Interviewer: The target is SsrA-binding protein from Mycobacterium ulcerans: MAAQSKQAKPSGKQGGKKIIATNRKARHNYSIIEVFEAGVALQGTEVKSLRERHASLVDAFATVDDGEVWLRNLHIPEYLHGTWTNHEPRRNRKLLLHRRQIDTLFGKIREGNFALVPLSMYFLDGKVKVELALARGKHAHDKRQDLARRDAQREVIRELGRRAKGMG

The starting design is a 77-residue minibinder: DDEETVRRKLREIFEQFLRELREAKAEGDEAAMEFLALLAYQKAAMLLSSIGDEELYRAFVRLARRHVDEAIEEVRQ

The two are predicted to dock like this:
Amino acid sequence: MAAQSKQAKPSGKQGGKKIIATNRKARHNYSIIEVFEAGVALQGTEVKSLRERHASLVDAFATVDDGEVWLRNLHIPEYLHGTWTNHEPRRNRKLLLHRRQIDTLFGKIREGNFALVPLSMYFLDGKVKVELALARGKHAHDKRQDLARRDAQREVIRELGRRAKGMG
Amino acid sequence: DDEETVRRKLREIFEQFLRELREAKAEGDEAAMEFLALLAYQKAAMLLSSIGDEELYRAFVRLARRHVDEAIEEVRQ
């Protein structure tokens, strides 16, 4: 809802959402079509690490495989106070979305011109959430619009020419 | 699908990526070049998940990244 409402969450309640990471490259370079709040399946050491350290969303993206959404290239640093087991920092992680949302995303990805990119990660009510975006190329869209604009301009010029002849 | 079919489809993905990259490069459109790489990575990852060939996926990504980086450098010249 936030992306469509133009309203940020009330500033007086910012303590309910703690930013872990943002993806400024994606927001700058891509056209954001739709945004989803997703959960993420994490190991205990990953959650502990995120409470103390930042994650990286650089070059991260998601895929839809076998009816699930997987986040690739998310970097979560190892938990420094871990005992004898720790997580692999760049392992693929399952995103938790409603089935209807997964079906919608699968349909869009199959069209071939949309990508799934994380825009941010944050704690919300003690749980880690990912702001997942359905994105399209900003400048490829602009190129297509330029062609359509030129075609429309030619039509206007032709219409003016017909009107001048009719009046003449 | 079998490995031959997967490899053929992977090659098709890469060839289409190269064609679109050349067009974006000719227009100096760096954001488009980055997005084309992202689309290619996503398509390759989904295709290769069926056979689990991480080495082939990494080779694909390295090659695509090199083409994009070279194209961006040339545009900035």

How does it sit?

Designer: Mainly on its second helix. Binder Phe35 and Leu38 lie against target Tyr30 and Ala115, Gln42 hydrogen-bonds to the target backbone, and binder Met46 meets target Thr63 and Ile109. Every structure and outcome here comes from computational prediction, with nothing measured in a lab.

Interviewer: What do tyrosine in place of Glu27 and histidine in place of Ala31 do for the binder?

Designer: Predicted affinity is about the same, so neither stays. Tyr27 finds target Lys143 and Leu147, and His31 hydrogen-bonds to target His28 and Asn29, where alanine only touched Asn29. Losing a bond to target His139 may offset this.

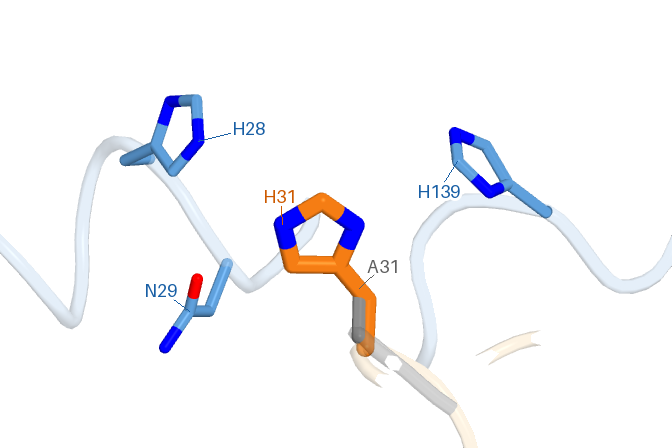
Histidine in place of Ala31, with the old side chain gray, the new one orange, and target His28, Asn29 and His139 blue. These views use one predicted model apiece and draw its polar contacts as dashes; a bond that most other predictions lack is treated as absent in the text.

Interviewer: And serine in place of Ala71?

Designer: The predicted effect is negative. Neither residue has a steady target contact, yet the pose shifts. Serine favors helices less than alanine and may unsettle the third helix.

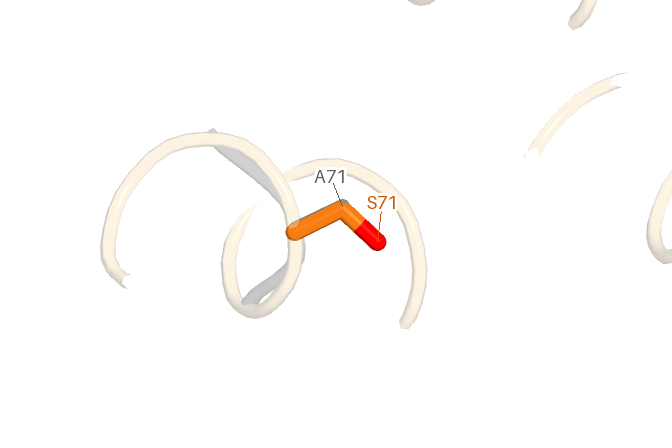
Serine in place of Ala71, with no target residue close enough to draw.

Interviewer: Glutamate in place of Leu39, with tyrosine in place of Gln42?

Designer: Predicted affinity is far lower. The original pair lay against target Ala115 and its neighbors, and the variant cannot be placed reliably. Added charge and bulk may suit that patch poorly.

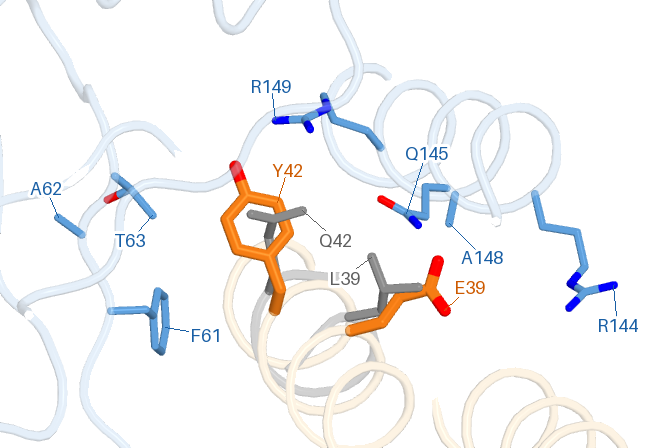
Glutamate in place of Leu39 and tyrosine in place of Gln42, with target Phe61, Thr63 and Arg144.

Interviewer: Lysine in place of Glu20, with glycine in place of Gln42?

Designer: This comes out ahead in the prediction and becomes the best design so far. Glutamine touched target Phe61, Ile109 and Ala115, whereas glycine only grazes Thr63. Removing the side chain may let the binder resettle, as its Ala45 now meets target Thr63 and its Arg65 target Asp59. Position 20 has no steady contact either way, but could share the credit.

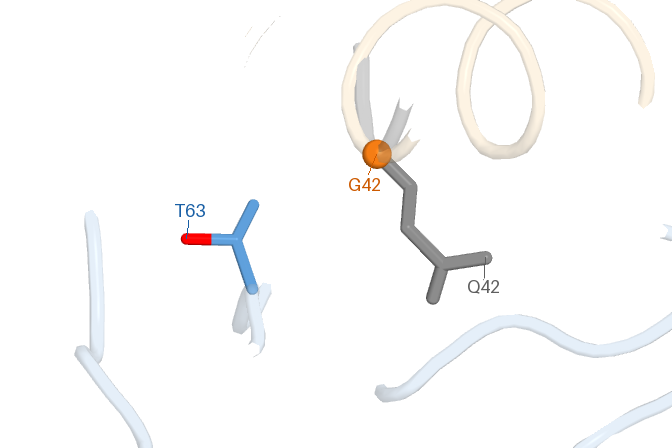
Glycine in place of Gln42, with target Thr63.

Interviewer: From there, leucine in place of Phe35 and glutamine in place of Gly42?

Designer: Predicted affinity hardly moves, so neither is kept. Leucine retains target Tyr30 and Arg136 but loses the ring's other partners. Glutamine now hydrogen-bonds to the backbone of target Val64, perhaps compensating.

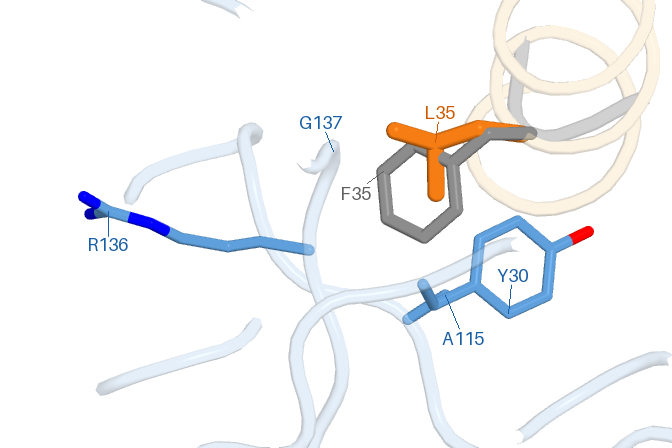
Leucine in place of Phe35, with target Tyr30, Ala115 and Arg136.

Interviewer: Leucine in place of Glu34, with tyrosine in place of Leu38?

Designer: The pair is predicted to weaken binding greatly. Leu38 nestled among target Tyr30, Phe61, Ala115 and Val117, while tyrosine keeps only Phe61. Position 34 skims the target either way, so a poor fit in that hydrophobic patch seems the likelier cause.

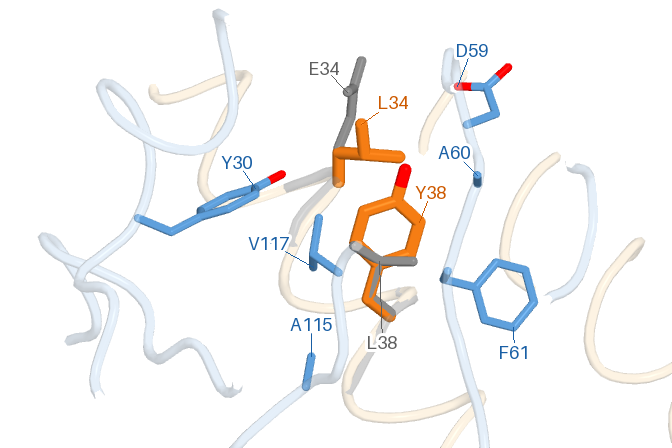
Leucine in place of Glu34 and tyrosine in place of Leu38, with target Tyr30, Phe61 and Val117.

Interviewer: Asparagine in place of Glu34, with tryptophan in place of Leu39?

Designer: That comes out behind in the prediction. Asn34 loses a faint contact with target Lys25. Trp39 hydrogen-bonds to target Asn113 but gives up leucine's contact with Phe114. Its bulk may drive the accompanying shift, which breaks binder Arg65's salt bridge to target Asp59.

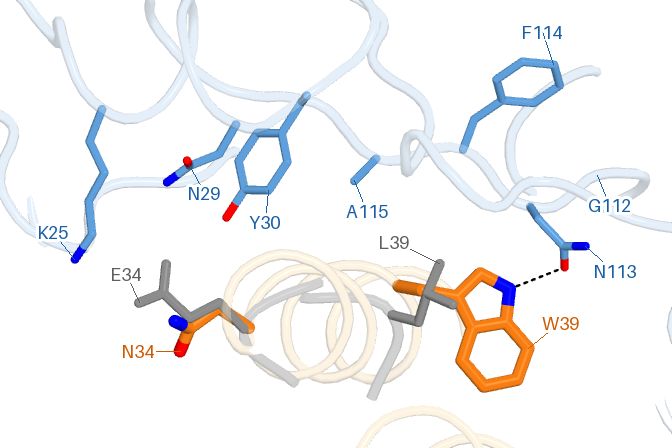
Asparagine in place of Glu34 and tryptophan in place of Leu39, with target Tyr30, Asn113 and Phe114.

Interviewer: What about histidine in place of Leu36?

Designer: The predicted effect is neutral, and leucine stays. Neither residue steadily touches the target, which may explain the tolerance.

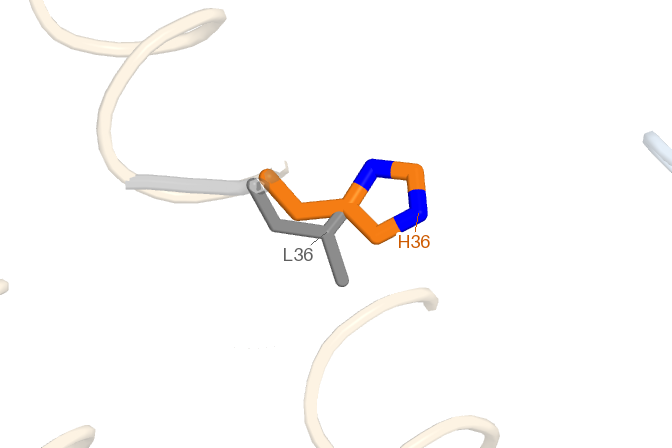
Histidine in place of Leu36, with no target residue in drawing range.

Interviewer: Threonine in place of Ala45, with tryptophan in place of Tyr57?

Designer: Predicted affinity is lower. Thr45 keeps target Thr63 and adds Asp65, while position 57, on the third helix, stays against target Arg72. However, binder Glu54 loses its salt bridge to that arginine, possibly because the larger residues shift the pose.

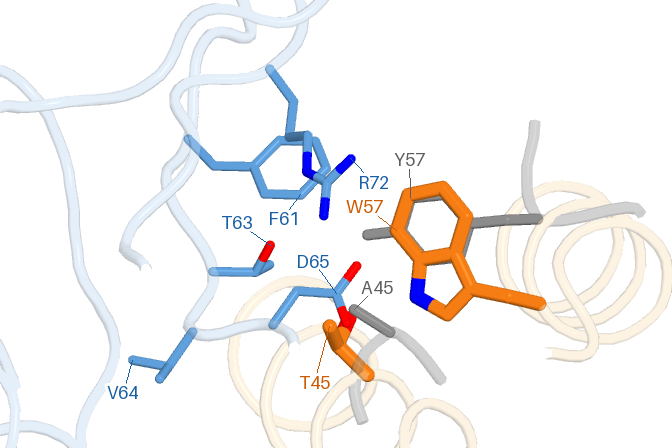
Threonine in place of Ala45 and tryptophan in place of Tyr57, with target Thr63, Asp65 and Arg72.

Interviewer: Tyrosine in place of Glu34, again with tryptophan in place of Tyr57?

Designer: This is predicted to weaken binding. Tyr34 only brushes target Tyr30, and Trp57 adds target Phe61. The pose shifts and binder Arg65 parts from target Asp59, which may outweigh that gain.

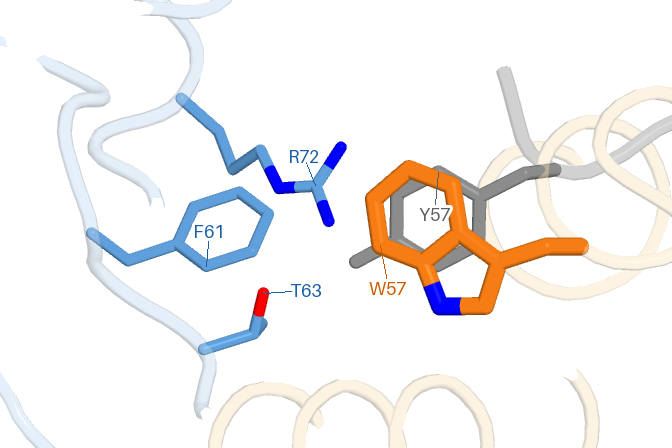
Tryptophan in place of Tyr57, with target Phe61, Thr63 and Arg72.

Interviewer: And phenylalanine in place of Tyr57?

Designer: Predicted affinity is higher, making this the best design so far. Tyrosine rested on target Arg72, and phenylalanine also reaches Phe61. Tryptophan reached both in one variant too, so the advantage may lie in a compact ring with no hydroxyl to accommodate.

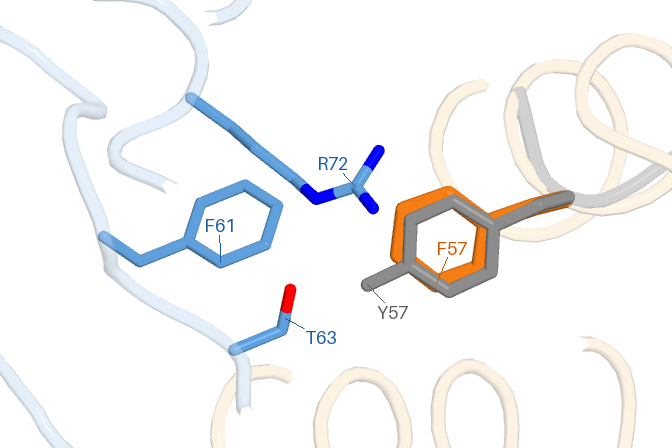
Phenylalanine in place of Tyr57, with target Phe61, Thr63 and Arg72.

Interviewer: Histidine in place of Leu36, now with glutamate in place of His67?

Designer: The predicted effect is negative. Neither position has steady target contacts before or after, so these offer no explanation. His36 alone was neutral earlier, which casts suspicion on Glu67.

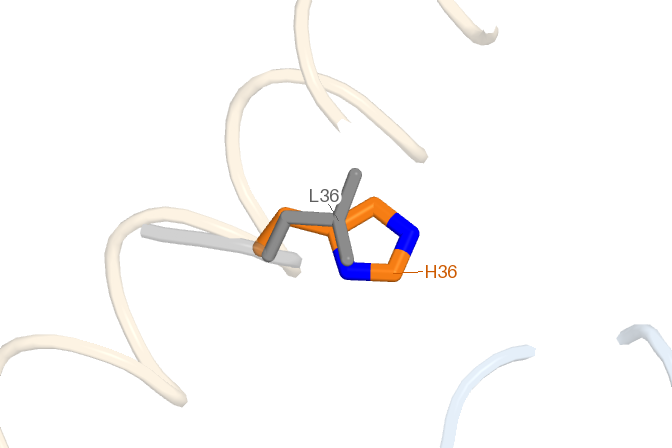
Histidine in place of Leu36, with no target residue near enough to show.

Interviewer: Serine in place of Ala45?

Designer: It comes out level in the prediction, so alanine stays. Serine keeps the contact with target Thr63 and hydrogen-bonds to it, Asp65 and Arg72. Meanwhile binder Met46 leaves target Phe106, Ile109 and Arg110, so lost packing may cancel the new bonds.

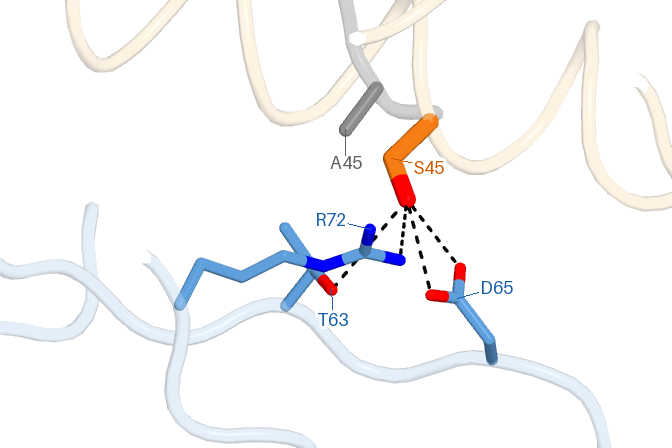
Serine in place of Ala45, with target Thr63, Asp65 and Arg72.

Interviewer: Tyrosine in place of Glu34, with glutamine in place of Glu54?

Designer: Predicted affinity is essentially unchanged, and neither carries forward. Position 34 still just grazes target Tyr30. Gln54 trades a salt bridge with target Arg72 for a hydrogen bond and loses target Asn92. New salt bridges to target Lys143 may compensate.

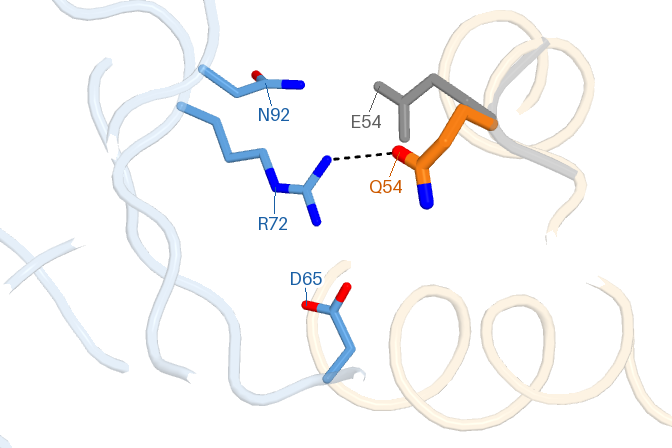
Glutamine in place of Glu54, with target Asp65, Arg72 and Asn92.

Interviewer: Glycine in place of Glu23, with isoleucine in place of Met46?

Designer: The pair is predicted to strengthen binding slightly, and both are kept. Gly23 loses contact with target Gln145. Ile46 keeps methionine's target partners, Phe106, Ile109 and Arg110, while binder Lys43 gains hydrogen bonds to the nearby target backbone. Stiffer isoleucine may seat the helix better, though neither substitution is isolated.

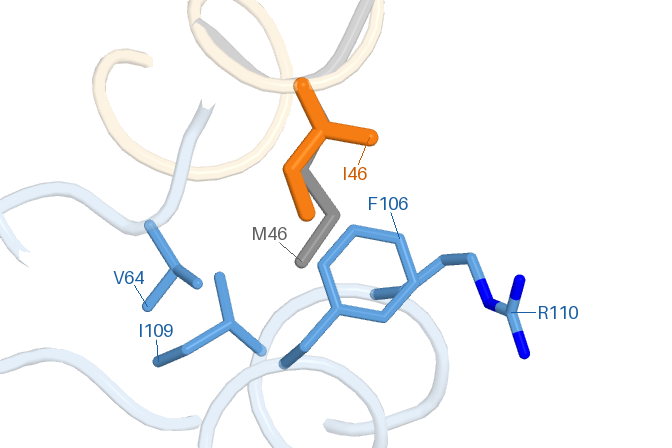
Isoleucine in place of Met46, with target Phe106, Ile109 and Arg110.

Interviewer: Valine in place of Leu39, with alanine in place of Ser49?

Designer: The prediction is about even, so neither is adopted. Shorter valine keeps target Asn113 but loses Phe114. Alanine touches target Asp65 as serine did, suggesting the hydroxyl is dispensable.

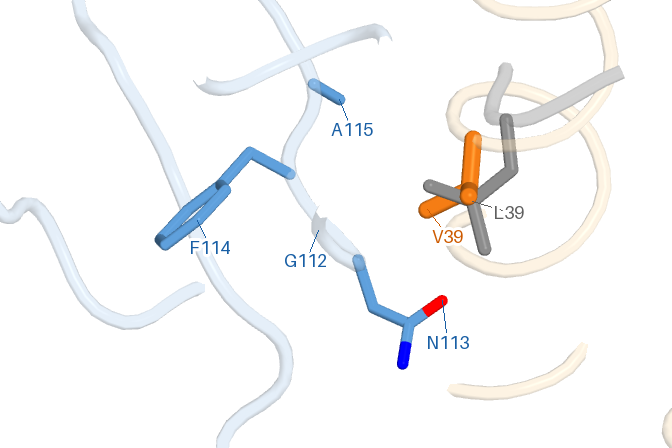
Valine in place of Leu39, with target Asn113 and Phe114.

Interviewer: Which design is best overall?

Designer: The one carrying Lys20, Gly23, Gly42, Ile46 and Phe57. Its predicted affinity is far higher than the starting design's, and its interface is confidently modelled: DDEETVRRKLREIFEQFLRKLRGAKAEGDEAAMEFLALLAYGKAAILLSSIGDEELFRAFVRLARRHVDEAIEEVRQ

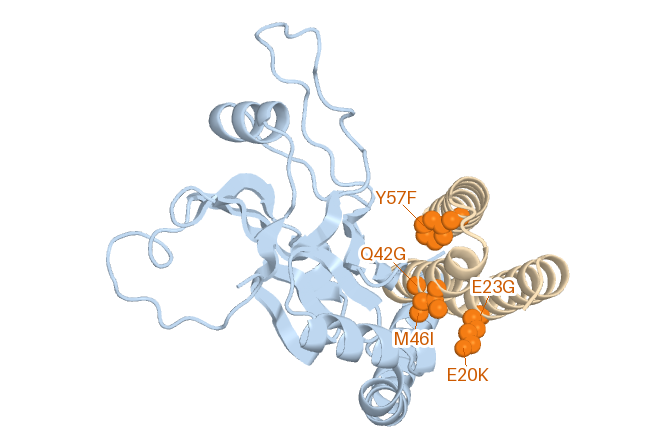
The final complex, with the target pale blue, the binder pale orange and side chains that differ from the start as orange spheres.

Interviewer: What does this target want from a binder?

Designer: The predictions favor a hydrophobic face on the second helix: Phe35 against target Tyr30, leucine at 38 among target Tyr30, Phe61, Ala115 and Val117, a modest aliphatic residue at 39, and isoleucine at 46 against target Phe106 and Ile109. Small residues suit binder positions 42 and 45, although glutamine at 42 is tolerated alongside Leu35. On the third helix, they favor phenylalanine at 57 against target Phe61 and Arg72.

Around that face, binder Glu27, Glu34, Glu54 and Arg65 pair with target Lys143, Lys25, Arg72 and Asp59 respectively, and binder Lys43 bonds to the target backbone.

The predictions disfavor serine at binder position 71 and, judging only from paired substitutions, tyrosine at 38 or 42, glutamate or tryptophan at 39, threonine at 45, tryptophan at 57 and glutamate at 67. Extra hydrogen bonds bring no dependable predicted gain when existing contacts are lost in exchange.